# Designing a nanobody against a Rap1a immunity protein domain

A surface that mixes hydrophobic side chains with charges of both signs poses a double problem: a binder has to cover the greasy parts without stranding polar groups away from water. The site considered here, on a Rap1a immunity protein domain-containing protein from Gammaproteobacteria, is such a surface. All structures and binding outcomes below are computed predictions, not measurements.

Target sequence: MRVCLLGFLMFALPLQAQETPQVLGYGVRSCEHYNDVFEGWENGQAEQIAEYLHYRDWLTGLVTGLSLATATDVLKGVEVKGAMRRIQVYCDEHPTDDFFTATMDLIRILSGLK

Starting nanobody: EVQLVESGGGLVQPGGSLRLSCAASGFTISPYVMGWFRQAPGQEREFVALITPAGDFTDYEDSAKGRFTISRDNAKNTVYLQMNSLKPEDTGVYFCAAIRHDVITGEDTVYWGQGTQVTVSS

Predicted starting complex, target first:
């Protein structure tokens, strides 16, 4: 009487790590830095105007890309100047977050509005 | 030498119009954000208007919206401020500025003009 004990070798397949897209450009800058630049721009300090506009250009580029990819206006009609102020409010509460995270929080909030 | 020279200021009655010009020499304005600032007596210099290098975006301080128009002519190396419906509160010295931020080095460059006087009174 031959007993063939075939052991089940249950190899758990490794869960492939998903590649995470990298954030580039001004999106990687800290909320703390953005708050300083926003304050200077709001106070009309010429030195801060150009850097504020770099943040704005990054934001509008991201919004354009996301809106095209989703076939929706991800800002829900909020003007870019208003979006920049709402991001500043988020950044006051989250100074160690980056500008990308603050922008995506705004977009998430707006996506919950009808 | 780098120079910004404003012109077109003067005395005008309330409700009148002026067109300011700012001519640049010693550099090209093409890569610069161009701005206008105003300084009233005893006040700090305040932002009035800006225009981006390509001219595709402009912004204004609240009281200037709908009354003032900034424009640029890169071929003439000149920026303009059309000022309509002028009020006594618009009185001050108007300065042109060329503004750039180097995103690699973090350095800011600001060139200022000497200013042109605008006086709005009856």
């Amino acid at each position: 009487m031959r007993v063939c004990l075939l052991g089940f070798l249950m190899f758990a397949l490794p869960l492939q790590a998903q590649e995470t897209p990298q954030v580039l450009g001004y999106g990687v800058r800290s909320c703390e830095h953005y708050n300083d630049v926003f304050e200077g721009w709001e106070n009309g300090q010429a030195e801060q105007i150009a850097e504020y506009l770099h943040y704005r250009d990054w934001l509008t580029g991201l919004v354009t890309g996301l809106s095209l990819a989703t076939a929706t206006d991800v800002l829900k009609g909020v003007e870019v100047k208003g979006a920049m102020r709402r991001i500043q409010v988020y950044c006051d509460e989250h100074p160690t977050d980056d500008f990308f995270t603050a922008t995506m929080d705004l977009i998430r909030i707006l996506s919950g509005l009808k | 030498e780098v120079q910004l020279v404003e012109s077109g200021g003067g005395l005008v009655q309330p409700g009148g119009s002026l067109r300011l010009s700012c001519a640049a020499s010693g550099f090209t304005i093409s890569p610069y954000v161009m701005g206008w600032f105003r300084q009233a007596p005893g006040q700090e210099r305040e932002f009035v208007a800006l225009i981006t290098p390509a001219g595709d975006f402009t912004d204004y301080e609240d009281s200037a919206k709908g009354r003032f128009t900034i424009s640029r002519d890169n071929a003439k190396n000149t920026v303009y401020l059309q000022m309509n419906s002028l009020k006594p509160e618009d009185t001050g010295v108007y300065f042109c500025a060329a503004i750039r931020h180097d995103v690699i080095t973090g350095e800011d460059t600001v060139y200022w003009g000497q200013g042109t006087q605008v006086t709005v009174s009856s």

Numbering runs sequentially along each chain, without an antibody scheme. In the starting model, binder V33, F37, F47, F57, I99, V110 and W112 together cover target A46, I49 and L53. In CDR3, binder H101 and V103 meet target Y26 and H54, while in CDR2, binder D59 pairs with target K81. Each variant is made from the best design so far, the incumbent, and compared with it.

## H101E

H101E, in CDR3, comes out far behind in the prediction. The histidine hydrogen-bonds to target Y26 and E51, rests against A50, E51 and H54, and makes a backbone hydrogen bond to H54. The glutamate variant cannot be placed reliably, but repulsion from target E51 is a plausible cause.

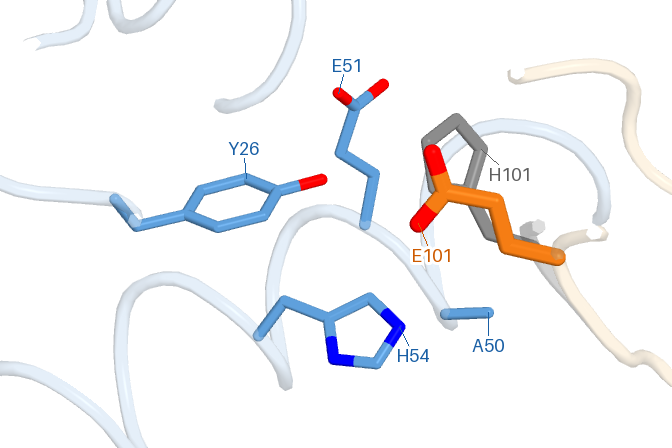
H101E laid onto the earlier design's pose, with the old side chain gray, the new one orange, and target Y26, A50, E51 and H54 blue. These views use one predicted model apiece and draw its polar contacts as dashes; the text follows the consensus of the predictions, so the two can differ.

## H101Y

With H101Y, the prediction again puts the variant far behind. No dependable binding geometry emerges. Tyrosine keeps a ring and a polar group, but may be unable to reproduce histidine's paired hydrogen bonds to target Y26 and E51.

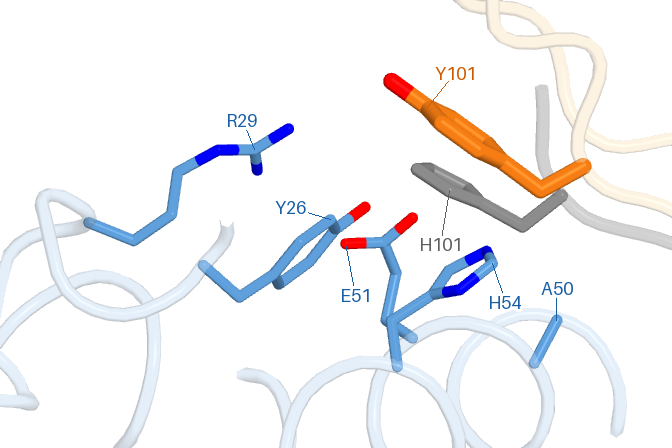
H101Y beside target Y26, R29, A50, E51 and H54.

## D59W

The CDR2 replacement D59W falls far behind the incumbent. Aspartate forms a salt bridge with target K81, which a bulky, neutral tryptophan cannot do. The variant's placement is uncertain, and either lost charge or added bulk could be responsible.

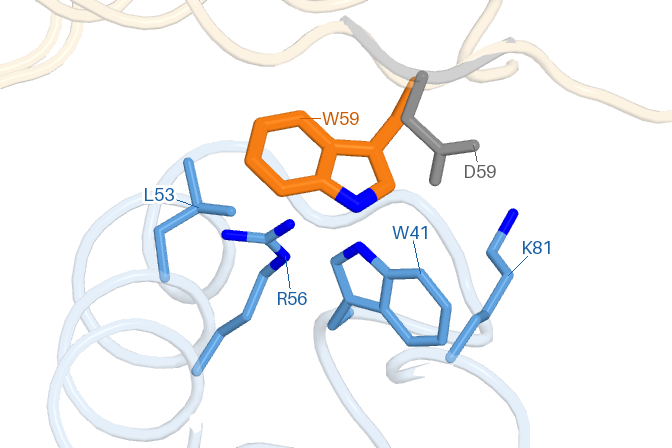
D59W laid onto the earlier design's pose, near target W41, L53, R56 and K81.

## F57M

F57M, also in CDR2, trails by a wide margin in the prediction. Phenylalanine lies against target L53 and R56, whereas the methionine variant finds no convincing fit. Since methionine is hydrophobic too, the flat, rigid ring may be what matters.

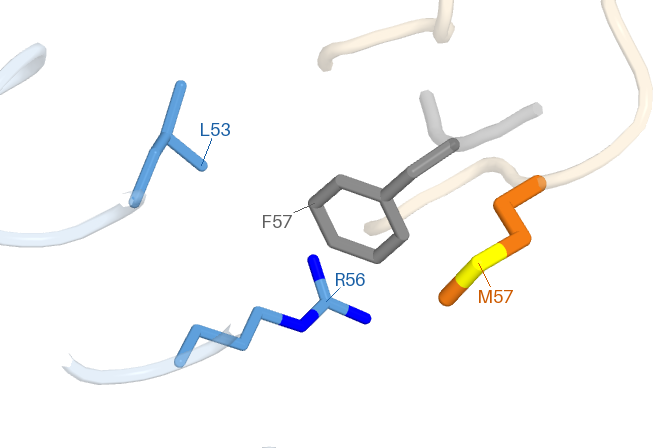
F57M with target L53 and R56.

## L50V

L50V comes out ahead in the prediction and is carried forward. This CDR2 leucine only grazes target I49 and L53, while valine sits against target W41. The shorter, branched side chain seems to let the surfaces fit together better.

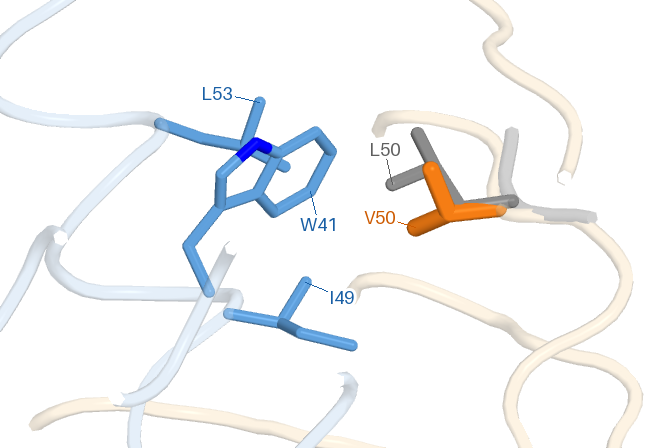
L50V among target W41, I49 and L53.

## H101W/V110L

The CDR3 pair H101W/V110L lands far behind the new incumbent. Beforehand, binder H101 hydrogen-bonds to target Y26 and E51, and binder V110 touches target A46 and E47. The variant has no trustworthy pose, and the effects of its two replacements cannot be separated.

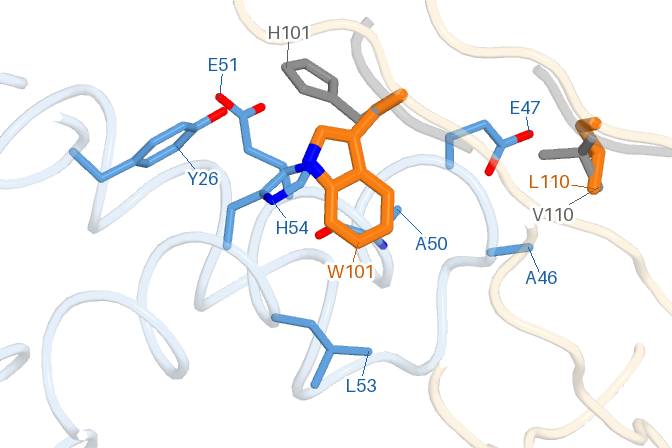
H101W/V110L laid onto the earlier design's pose, with target Y26, A46, E47, E51 and H54 among the neighbours.

## V110I

V110I comes out about level, so valine stays. Both side chains contact target A46 and E47, and the extra carbon finds no new partner.

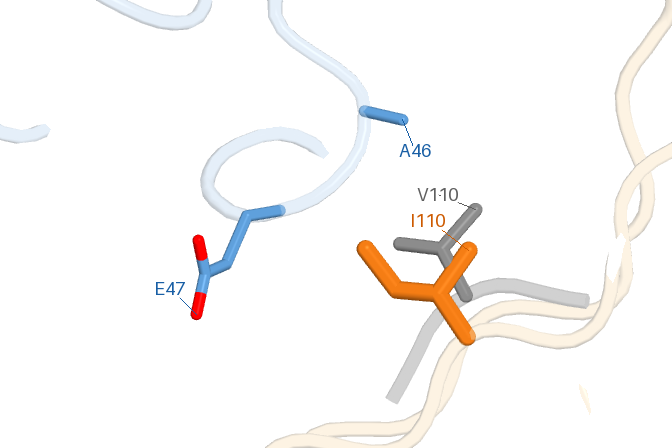
V110I next to target A46 and E47.

## F57R

The prediction places F57R far behind. The ring that covers target L53 and R56 is gone, and the complex is no longer modelled with confidence. Loss of that ring is the likely problem, perhaps compounded by a positive charge near target R56.

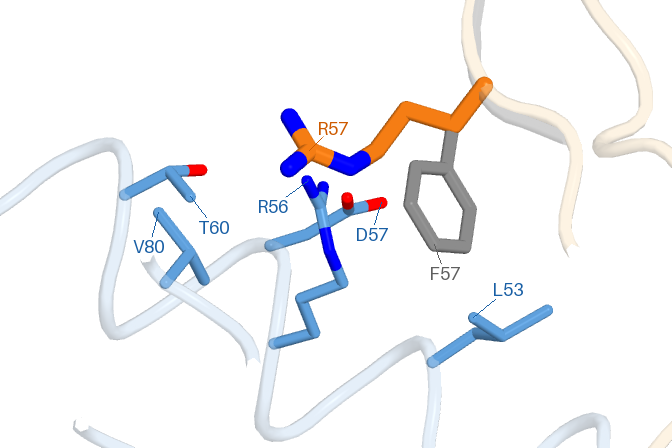
F57R laid onto the earlier design's pose, near target L53, R56, D57, T60 and V80.

## F57Q/H101W

F57Q/H101W finishes far behind in the prediction. It removes both the phenyl ring on target L53 and R56 and the histidine bonded to target Y26 and E51. No reliable pose remains, and either replacement could account for that.

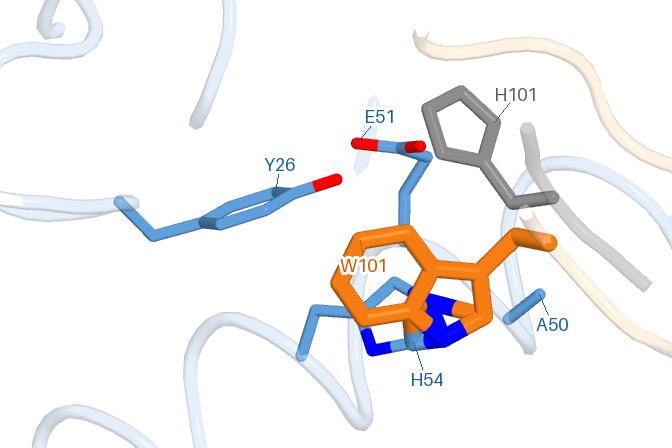
The H101W replacement of this pair, with target Y26, A50, E51 and H54.

## V103D/V110I

V103D/V110I moves ahead in the prediction, and both replacements join L50V in the incumbent. Binder V103 simply leans on target Y26 and H54. Aspartate keeps the Y26 contact, hydrogen-bonds to both residues and adds a backbone hydrogen bond to target R29. Meanwhile, binder H101 loses its bond to Y26.

Binder I110 touches target A46 and E47 just as valine does. Because V110I alone makes little difference, the gain probably comes from aspartate satisfying polar groups that valine can only cover.

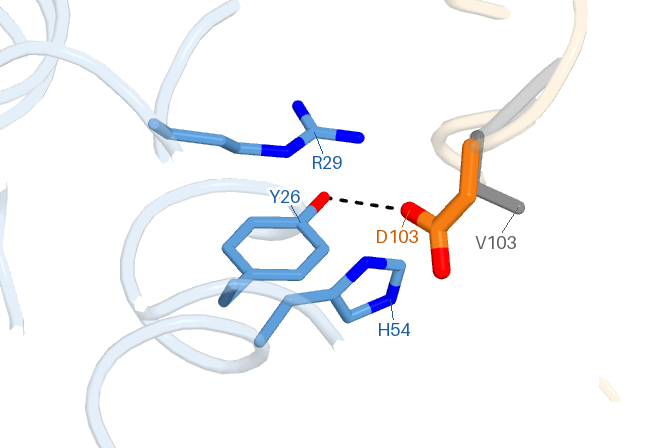
The V103D replacement of this pair, with target Y26, R29 and H54.

## I99L

I99L, in CDR3, comes out ahead and is kept. Isoleucine contacts target A46 and I49, while leucine retains only I49. The contacts do not explain the predicted gain.

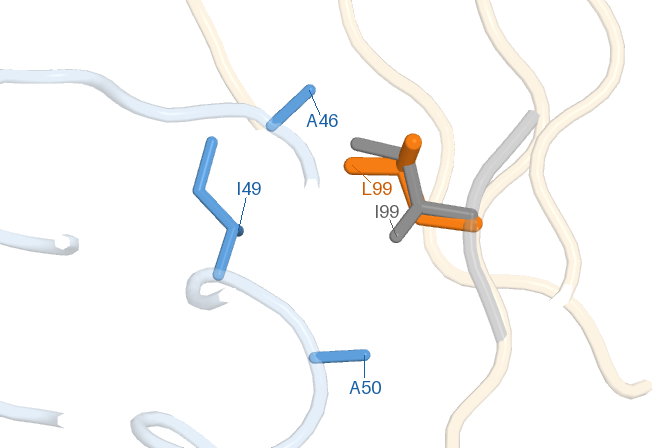
I99L with target A46, I49 and A50.

## H101Y on the L50V/I99L/V103D/V110I background

This time H101Y runs about even with the incumbent, which keeps its histidine. That histidine now lies against target A50, E51 and H54 without its earlier hydrogen bonds. Tyrosine keeps these contacts and bonds to E51, while binder D108 gains a contact with target E47.

The same replacement is very costly in the starting design. Possibly the binder depends less on H101 once its D103 bonds to target Y26, although the other intervening replacements may contribute.

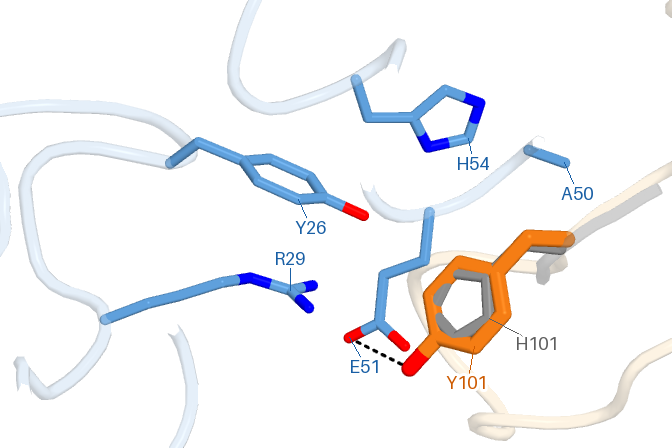
H101Y on this background, beside target Y26, R29, A50, E51 and H54.

## F57N

F57N drops far behind in the prediction. The variant has no credible docked arrangement. A small polar amide presumably cannot stand in for the ring on target L53 and R56, in line with the other replacements here.

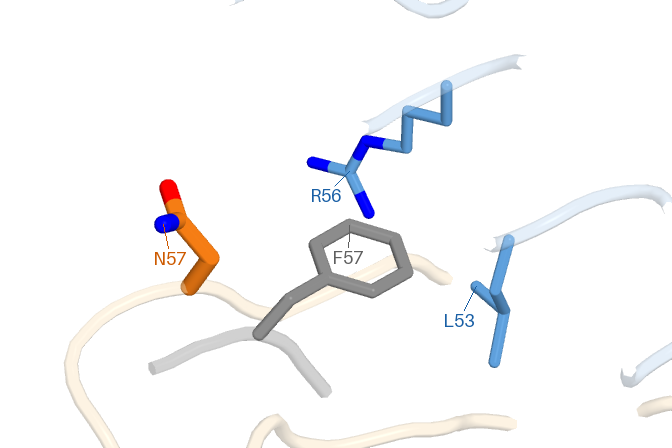
F57N facing target L53 and R56.

## T52A/D103F

T52A/D103F ends up far behind the incumbent. Binder position 52, in CDR2, only brushes target L53 with either side chain. Phenylalanine at 103 lies against target G25, Y26 and R29 but gives up aspartate's hydrogen bonds. Binder H101 regains bonds to target Y26 and E51, and binder F57 reaches target W41, yet these do not compensate. The lost aspartate is the likelier cause, though T52A is not tested alone.

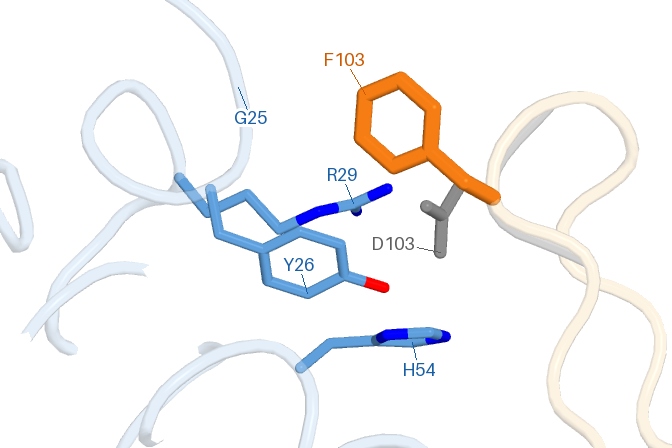
The D103F replacement of this pair, with target G25, Y26, R29 and H54.

## R100F

R100F leaves the prediction essentially unchanged and is not adopted. Arginine and phenylalanine both make only glancing contact with target A50, which may be why this CDR3 position accepts such different chemistry.

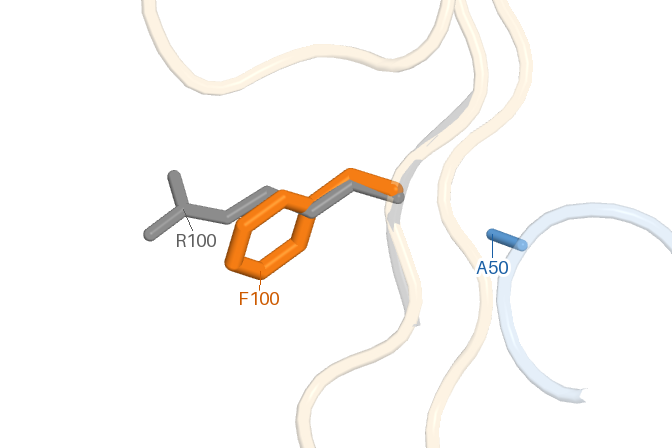
R100F near target A50.

## D103Y

D103Y comes out behind in the prediction, so aspartate stays. Tyrosine rests on target Y26 but loses the hydrogen bonds to Y26, H54 and R29. Binder T52 gains contact with target L53, and binder H101 again bonds to target Y26 and E51. Aspartate's polar network appears to be worth more than these gains.

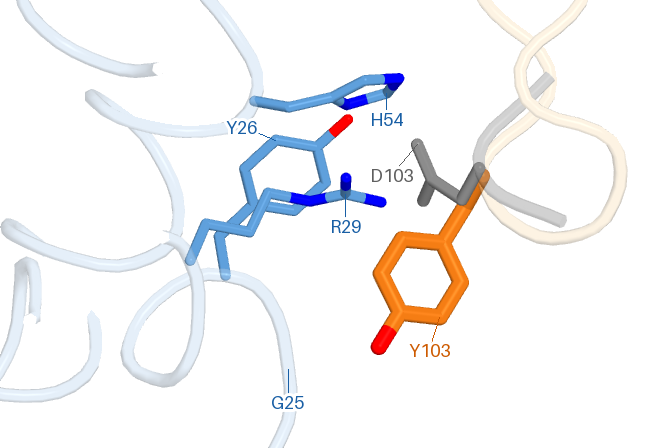
D103Y with target G25, Y26, R29 and H54.

## L50V/I99L/V103D/V110I

The best design overall carries L50V/I99L/V103D/V110I. It comes out far ahead of the starting nanobody in the prediction, and its interface is modelled with confidence.

Final sequence: EVQLVESGGGLVQPGGSLRLSCAASGFTISPYVMGWFRQAPGQEREFVAVITPAGDFTDYEDSAKGRFTISRDNAKNTVYLQMNSLKPEDTGVYFCAALRHDDITGEDTIYWGQGTQVTVSS

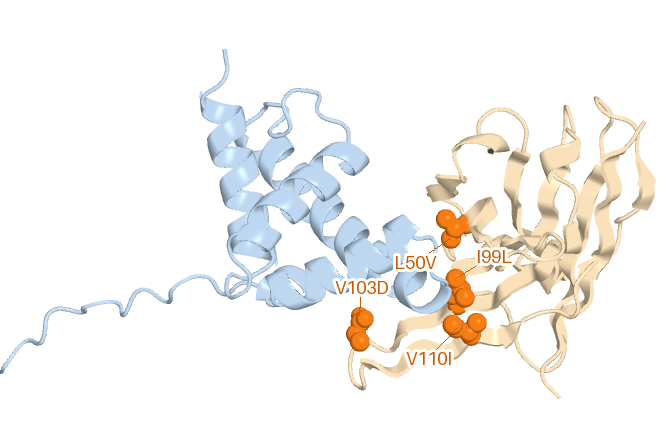
The whole final complex, with the target pale blue, the binder pale orange and the side chains of L50V/I99L/V103D/V110I as orange spheres.

## What this target wants from a binder

The predictions favor hydrophobic cover over target W41, A46, I49 and L53, supplied by binder V33, F37, F47, V50, F57, L99, I110 and W112. Shape counts within that cover: valine is preferred to leucine at 50, and leucine to isoleucine at 99. Position 110 accepts valine or isoleucine, and the peripheral position 100 accepts arginine or phenylalanine.

Around this patch, they favor matched polar partners: binder D103 for hydrogen bonds to target Y26, H54 and R29, and binder D59 opposite target K81. Histidine is the safest choice at binder 101, where tyrosine is tolerated only in the later background.

The predictions argue against trading binder F57 for a flexible or polar side chain, placing glutamate at 101 beside target E51, or swapping either aspartate for an aromatic ring. Tryptophan at 101 is also suspect, though it appears only in paired replacements.